User: The target is the ATP synthase epsilon chain from Tropheryma whipplei: MATFETKVVSAKSFSLTCSATLVVARTRAGEIGIMAGHEPLLAALVPGSVKIFDSVNSVRALKTGRGFLCMNNNVLEIVASDIEVDTLEQLHGA

The starting binder is a nanobody, numbered sequentially along its chain: QVQLQESGGGLVQPGGSLRLSCAASGSLSSFYLTGWYRQPPGKQREWVATIYRNGSPDYADSVKGRFAISRDNAKNTVYLQMNDLKPEDTAVYYCNAADSDGISWGQGTQVTVSS

Predicted complex (target, then binder):
């Protein structure tokens, strides 16, 4: 399964680097899903949930403030004002 | 949440073929990823194949060239055509789909490859 590196950083001390198959976020232009090989992208992130799907088919959610996301050369970088781990509603595989 | 139902599993001889189907209760166009996983007896679940929203497929090395994933948006169904089946392909096969709400899984269909 094709993956891409995802780096998430806040202005405070939050830092996460992981391998993802899909990242779903909300931008000023609406919801976006980012997958491996996505064309270069820079978008303004609005406050909300960023969901990161990994190659073992688990999902983690981050609640973020305002920021931006940048995809280039198969690396996604997310920088936001406030980041905390959120609890996903139900259903991580059988 | 979208419901998924697999079908088409069964017993087949080595070298045989099967076609698995995964019917969705909603539109497949809402999913970023749709795919197949399998769990062999006594082993962890492993990835088999994925079809991306744009229709591009991807495969695990162990099945590349033997399996083909496809999608019929009009029928809200994803298929896995399995050719040249081997005993090591014996597993419960699960379909899944990922959208903005998370991952939906089917119940699984048994595939047994035995002489």

How does it sit?

Model: All structures and binding effects here are predicted by computation, not measured in a laboratory. In the binder's CDR1, Tyr32 lies against the target's Leu22, Val24, Gly33 and Met35, hydrogen bonding to Glu31 and the Gly33 backbone. Beside it, Leu33 meets target Leu22 and Met35. In CDR3, Ala98 and Ile103 rest on target Phe53, with Ile103 also reaching Asn57 and Val59, while Ser100 hydrogen bonds to target Glu31 and Lys51.

The framework contributes too: Tyr37 and Trp105 meet target Asn57, and Trp47 covers target Met1. Each step edits the incumbent, meaning the best design so far.

User: What happens with tyrosine 32 to tryptophan in the binder?

Model: It underperforms the starting design in silico. The model cannot place the variant with confidence, so its contacts are unknown. Tryptophan is bulkier and lacks tyrosine's hydroxyl, so it may struggle both to fit against target Leu22 and Val24 and to bond with Glu31.

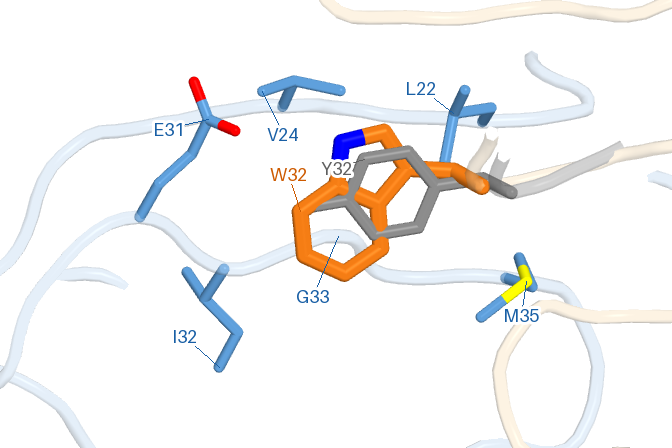
Tyrosine 32 to tryptophan near target Leu22, Val24 and Glu31, with the old side chain gray, the new one orange and target residues blue. In every panel, a dashed line is a polar contact in that particular model; the description keeps to bonds found in a majority of the models.

User: What about asparagine 96 to serine with aspartate 101 to arginine, both in CDR3?

Model: By the model, this variant is less likely to bind, and it has no reliable pose. Asn96 only grazes target Asn57, as Asp101 does target Lys51. Arginine might repel that lysine, but the two edits cannot be judged separately.

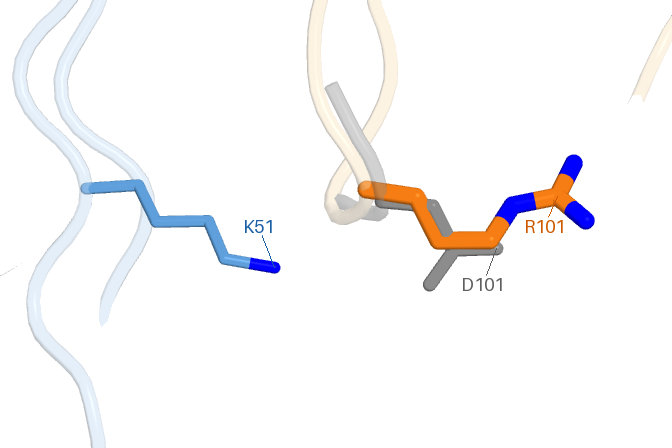
Aspartate 101 to arginine, overlaid on the earlier pose near target Lys51.

User: And aspartate 101 to tyrosine alone?

Model: That underperforms in silico, again with an uncertain placement. Both replacements remove a negative charge near target Lys51, so a loose electrostatic attraction may matter, though the faint contact hardly establishes it. The starting design remains the incumbent.

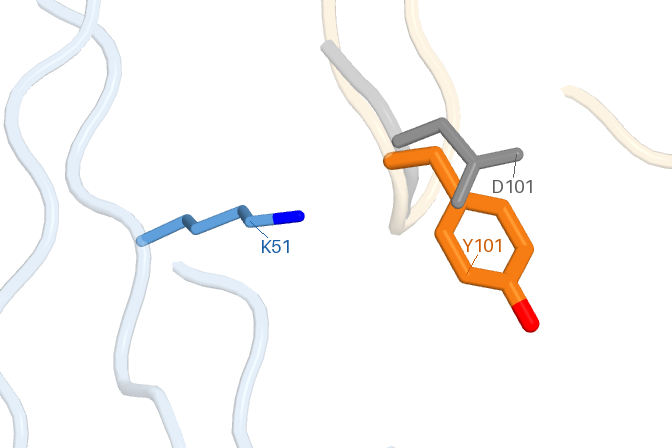
Aspartate 101 to tyrosine, overlaid on the earlier pose near target Lys51.

User: How does serine 56 to arginine fare with isoleucine 103 to leucine?

Model: The pair outperforms the start in silico and becomes the incumbent. Position 56, in CDR2, has no lasting target contact before or after. Leu103 keeps isoleucine's contacts with target Phe53, Asn57 and Val59 and adds Ser58, while binder Trp105 loses target Gly93. Leucine's different branching may suit this largely hydrophobic patch, but neither edit can claim the gain alone.

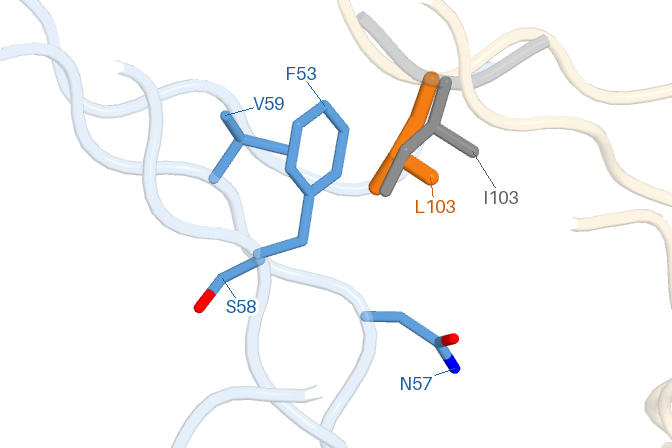
Isoleucine 103 to leucine, with target Phe53, Asn57, Ser58 and Val59.

User: Suppose we combine tyrosine 32 to histidine and leucine 103 to tyrosine.

Model: The result is far less likely to bind, by the model, and no dependable pose emerges. Histidine may fall short of target Glu31, and tyrosine may crowd the space leucine fills by target Phe53 and Val59. Either could be responsible.

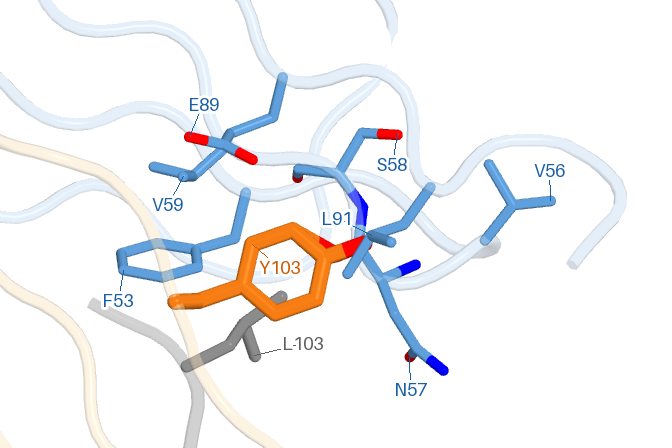
Leucine 103 to tyrosine, with target residues including Phe53, Asn57 and Val59.

User: What of aspartate 101 to glutamate with leucine 103 to isoleucine?

Model: It performs about level with the incumbent in silico and is not kept. Asp101 skims target Lys51 and Glu89, and Leu103 sits on the Phe53 patch, whereas neither replacement holds a consistent contact. The contacts do not explain the tie, which also cautions against crediting leucine for the earlier gain.

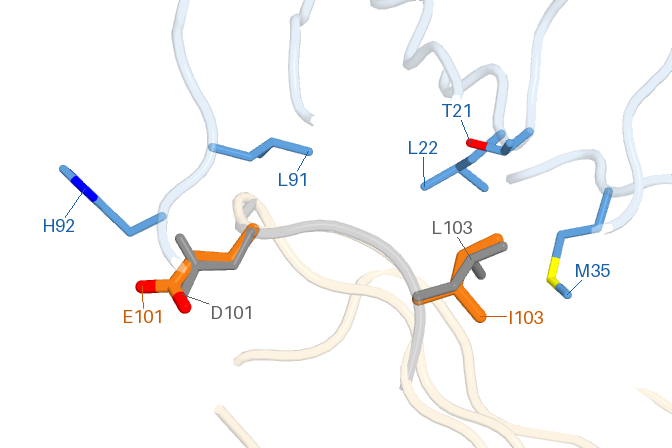
Aspartate 101 to glutamate and leucine 103 to isoleucine, with the old binder overlaid on the new pose and target Thr21, Leu22, Met35, Leu91 and His92 drawn.

User: In CDR2, what does tyrosine 52 to phenylalanine do?

Model: It underperforms by a wide margin in silico, leaving the pose unresolved. Tyr52 leans on target Met35, which phenylalanine could in principle do too. Only the hydroxyl is removed, suggesting that a polar tip matters here, although no hydrogen bond from Tyr52 is seen to account for it.

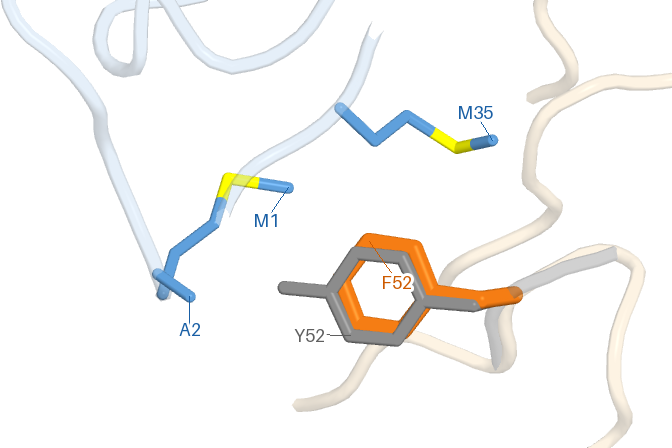
Tyrosine 52 to phenylalanine, overlaid on the earlier pose near target Met1, Ala2 and Met35.

User: And leucine 33 to tyrosine, in CDR1?

Model: By the model, this design is far more likely to bind, and it takes over as the incumbent. Leucine touches target Leu22 and Met35. Tyrosine keeps Leu22, gives up Met35, and extends to Met1 and Thr21, hydrogen bonding to the threonine. Binder Leu103 meanwhile loses target Ser58. The larger ring probably covers this hydrophobic surface more fully.

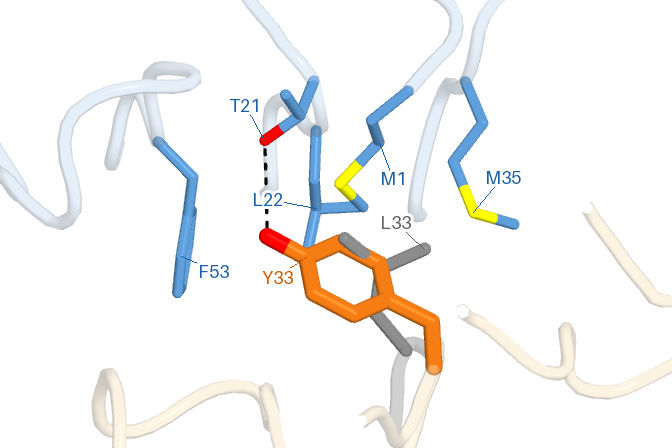
Leucine 33 to tyrosine, with target Met1, Thr21, Leu22, Met35 and Phe53.

User: How about tyrosine 52 to arginine?

Model: It outperforms the incumbent in silico and replaces it. Arg52 still lies along target Met35 and adds a hydrogen bond to the target's Ala36 backbone. A long carbon stem with a polar end can do both jobs, which fits the poor showing of phenylalanine.

The neighbors adjust: binder Tyr33 takes over target Met35 from binder Tyr32 and lets go of target Thr21. That threonine hydrogen bond therefore looks dispensable.

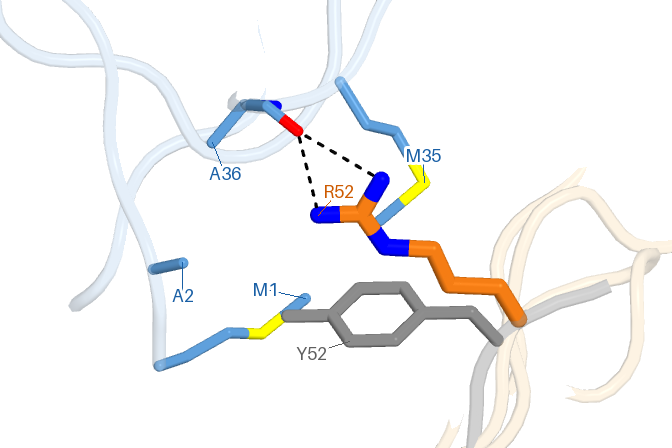
Tyrosine 52 to arginine, with target Met1, Ala2, Met35 and Ala36.

User: What follows from tyrosine 33 to glycine?

Model: The binder becomes much less likely to bind, by the model. Tyr33 spans target Met1, Leu22 and Met35, while glycine scarcely reaches Met35. The pose shifts: binder Ala98 leaves target Phe53 for Leu22 and Met35, binder Tyr37 loses target Asn57, and binder Trp47 picks up target Ala2. The ring appears to hold the wider interface in position.

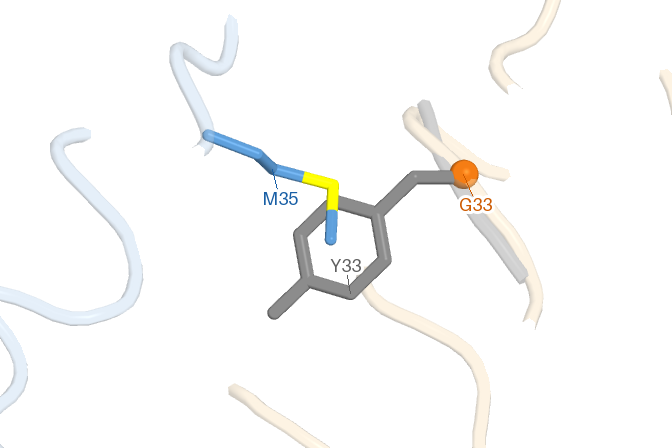
Tyrosine 33 to glycine, with the old binder overlaid on the new pose near target Met35.

User: What about alanine 98 to glutamate together with serine 100 to arginine?

Model: In silico, the pair underperforms badly, with no trustworthy pose. Ala98 nestles against target Phe53, and the Ser100 backbone hydrogen bonds to target Lys51. A charge beside the phenyl ring or a bulky cation near the lysine could each disturb CDR3, and this step cannot distinguish them.

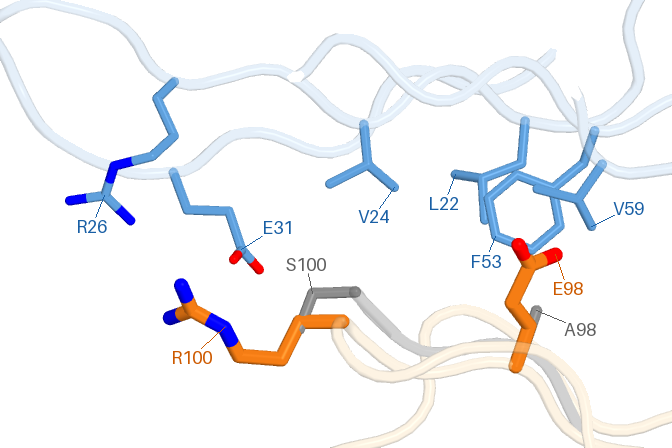
Alanine 98 to glutamate and serine 100 to arginine, overlaid on the earlier pose with target residues including Arg26, Glu31 and Phe53.

User: How does arginine 52 to lysine compare?

Model: Lysine underperforms arginine in silico. It retains both the contact with target Met35 and the hydrogen bond to the Ala36 backbone, so the contacts leave the drop unexplained. Arginine's broad, flat end group may simply fit better.

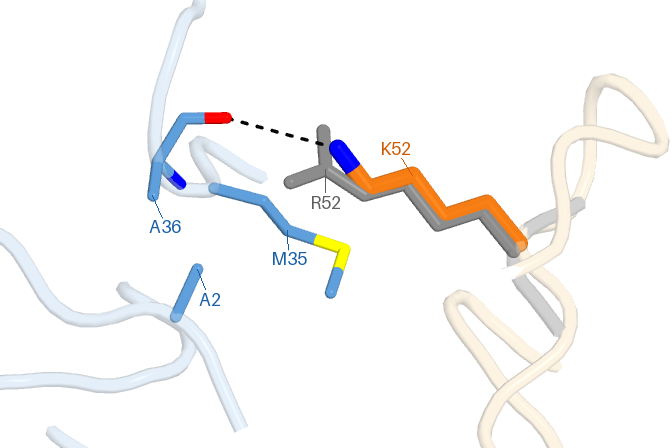
Arginine 52 to lysine, with target Ala2, Met35 and Ala36.

User: And alanine 98 to aspartate?

Model: That leaves the binder less likely to bind, by the model. It adopts a different pose, in which Asp98 forms a salt bridge with target Arg26 and a hydrogen bond to the target's Ser49 backbone, in place of alanine's contact with Phe53. As glutamate also hints, an acid seems ill suited to that hydrophobic spot, and a salt bridge elsewhere does not make up for it.

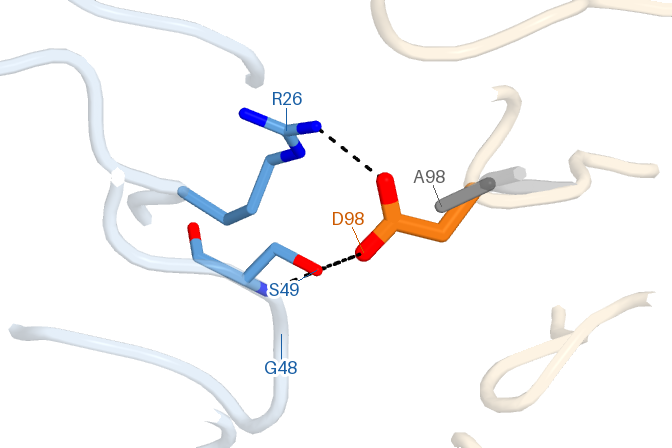
Alanine 98 to aspartate, with the old binder overlaid on the new pose near target Arg26, Gly48 and Ser49.

User: What does aspartate 99 to asparagine change?

Model: The design is about as likely to bind as before, by the model, so the incumbent stays. Either side chain only brushes target Phe53, and the charge at this CDR3 position seems to matter little.

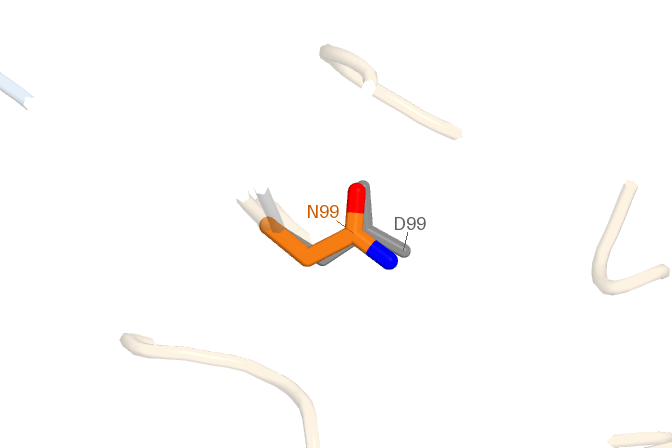
Aspartate 99 to asparagine, with no target residue close enough to be drawn.

User: Consider arginine 56 to tyrosine with leucine 103 to arginine.

Model: This combination underperforms in silico. Arg56 just grazes target Ala36, and Tyr56 finds no stable partner. Arg103 keeps target Phe53 but trades Asn57 and Val59 for a salt bridge with Asp54 and hydrogen bonds to the Asp54 and Val56 backbones. Binder Tyr37 also moves from target Asn57 to the Ser55 backbone. The new polar bonds may not repay the lost packing, though the edit at 56 could share the blame.

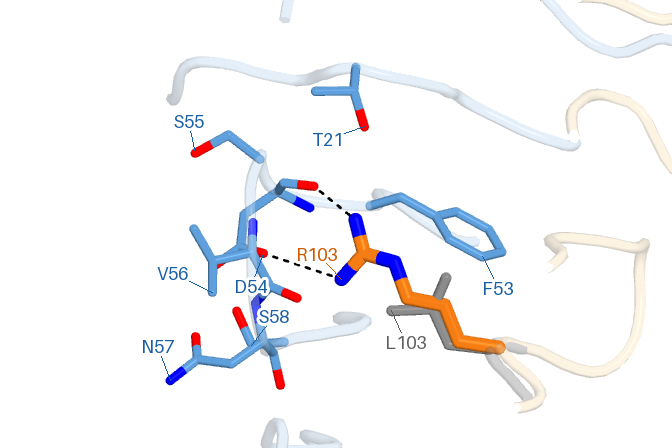
Leucine 103 to arginine, with target residues including Phe53, Asp54, Val56 and Asn57.

User: What happens with tyrosine 32 to leucine?

Model: By the model, the variant is far less likely to bind, and its placement is uncertain. In the incumbent, Tyr32 rests on the target's Leu22, Val24, Ile32 and Gly33 and hydrogen bonds to Glu31. Leucine is hydrophobic but has neither ring nor hydroxyl, so nonpolar bulk alone seems insufficient.

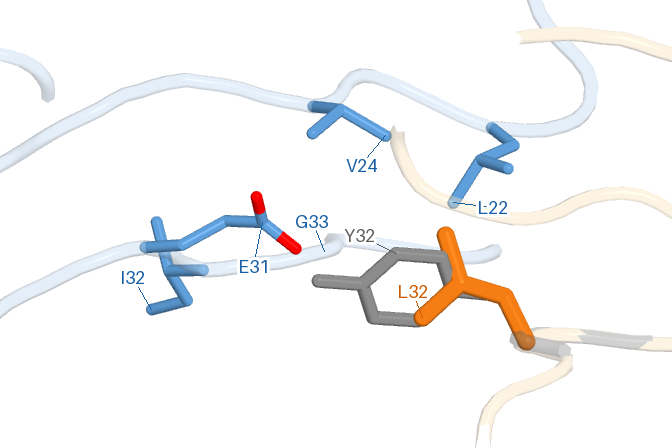
Tyrosine 32 to leucine, overlaid on the earlier pose near target Leu22, Val24 and Glu31.

User: And tyrosine 32 to asparagine?

Model: It underperforms sharply in silico and cannot be placed reliably. Asparagine can hydrogen bond, but is probably too short and polar to cover target Leu22 and Val24 while reaching Glu31. Taken with the other replacements, this suggests the site favors tyrosine's particular combination of shape and hydroxyl.

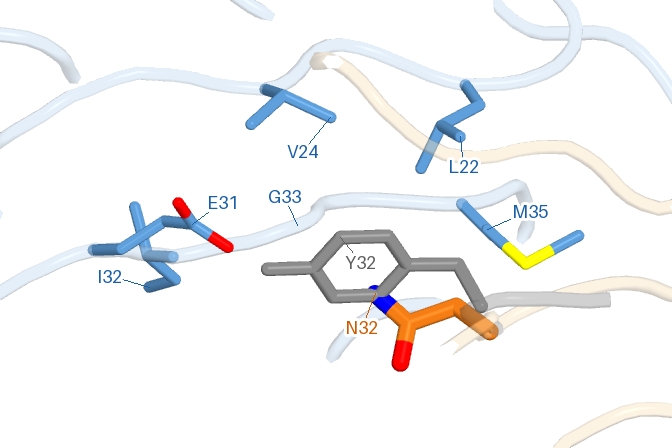
Tyrosine 32 to asparagine, overlaid on the earlier pose near target Leu22, Val24, Glu31 and Met35.

User: Which design comes out best overall?

Model: The incumbent carrying leucine 33 to tyrosine, tyrosine 52 to arginine, serine 56 to arginine and isoleucine 103 to leucine. It far outperforms the start in silico, with a confidently predicted interface.

Its sequence is: QVQLQESGGGLVQPGGSLRLSCAASGSLSSFYYTGWYRQPPGKQREWVATIRRNGRPDYADSVKGRFAISRDNAKNTVYLQMNDLKPEDTAVYYCNAADSDGLSWGQGTQVTVSS

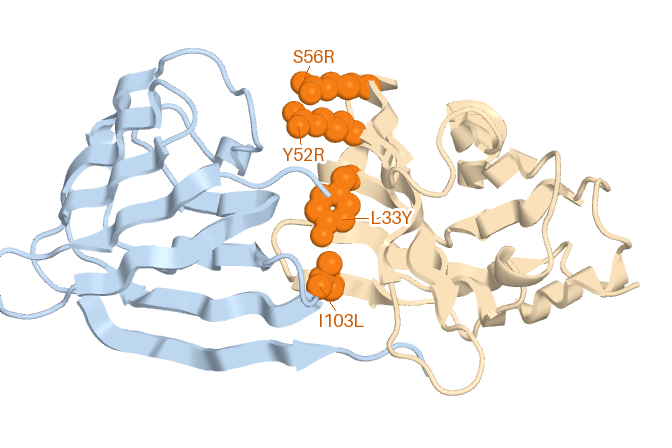
The whole final complex, target pale blue and binder pale orange, with side chains that differ from the start as orange spheres.

User: So what does this target want from a binder?

Model: The predictions favor tyrosines at binder positions 32 and 33. Tyr32 covers target Leu22 and Val24 while bonding to Glu31, and Tyr33 spans target Met1, Leu22 and Met35. At 52 they favor a long side chain with a polar tip, preferably arginine, lying on target Met35 and bonding to the Ala36 backbone.

Against target Phe53, the model prefers a small, uncharged Ala98 and an aliphatic residue at 103, with leucine not clearly ahead of isoleucine. Binder Ser100 bonds through its backbone to target Lys51. The framework's Tyr37, Trp47 and Trp105 complete the interface around target Asn57, Met1 and Leu91, though their importance is untested. Position 99 accepts asparagine, and the value of Arg56 remains unclear.

The predictions argue against replacing Tyr32, stripping the side chain from 33, using phenylalanine at 52, placing an acid at 98 or removing the one at 101. Both variants that trade packing near target Phe53 or Val59 for a salt bridge underperform in silico, so preserving that hydrophobic contact looks the safer choice.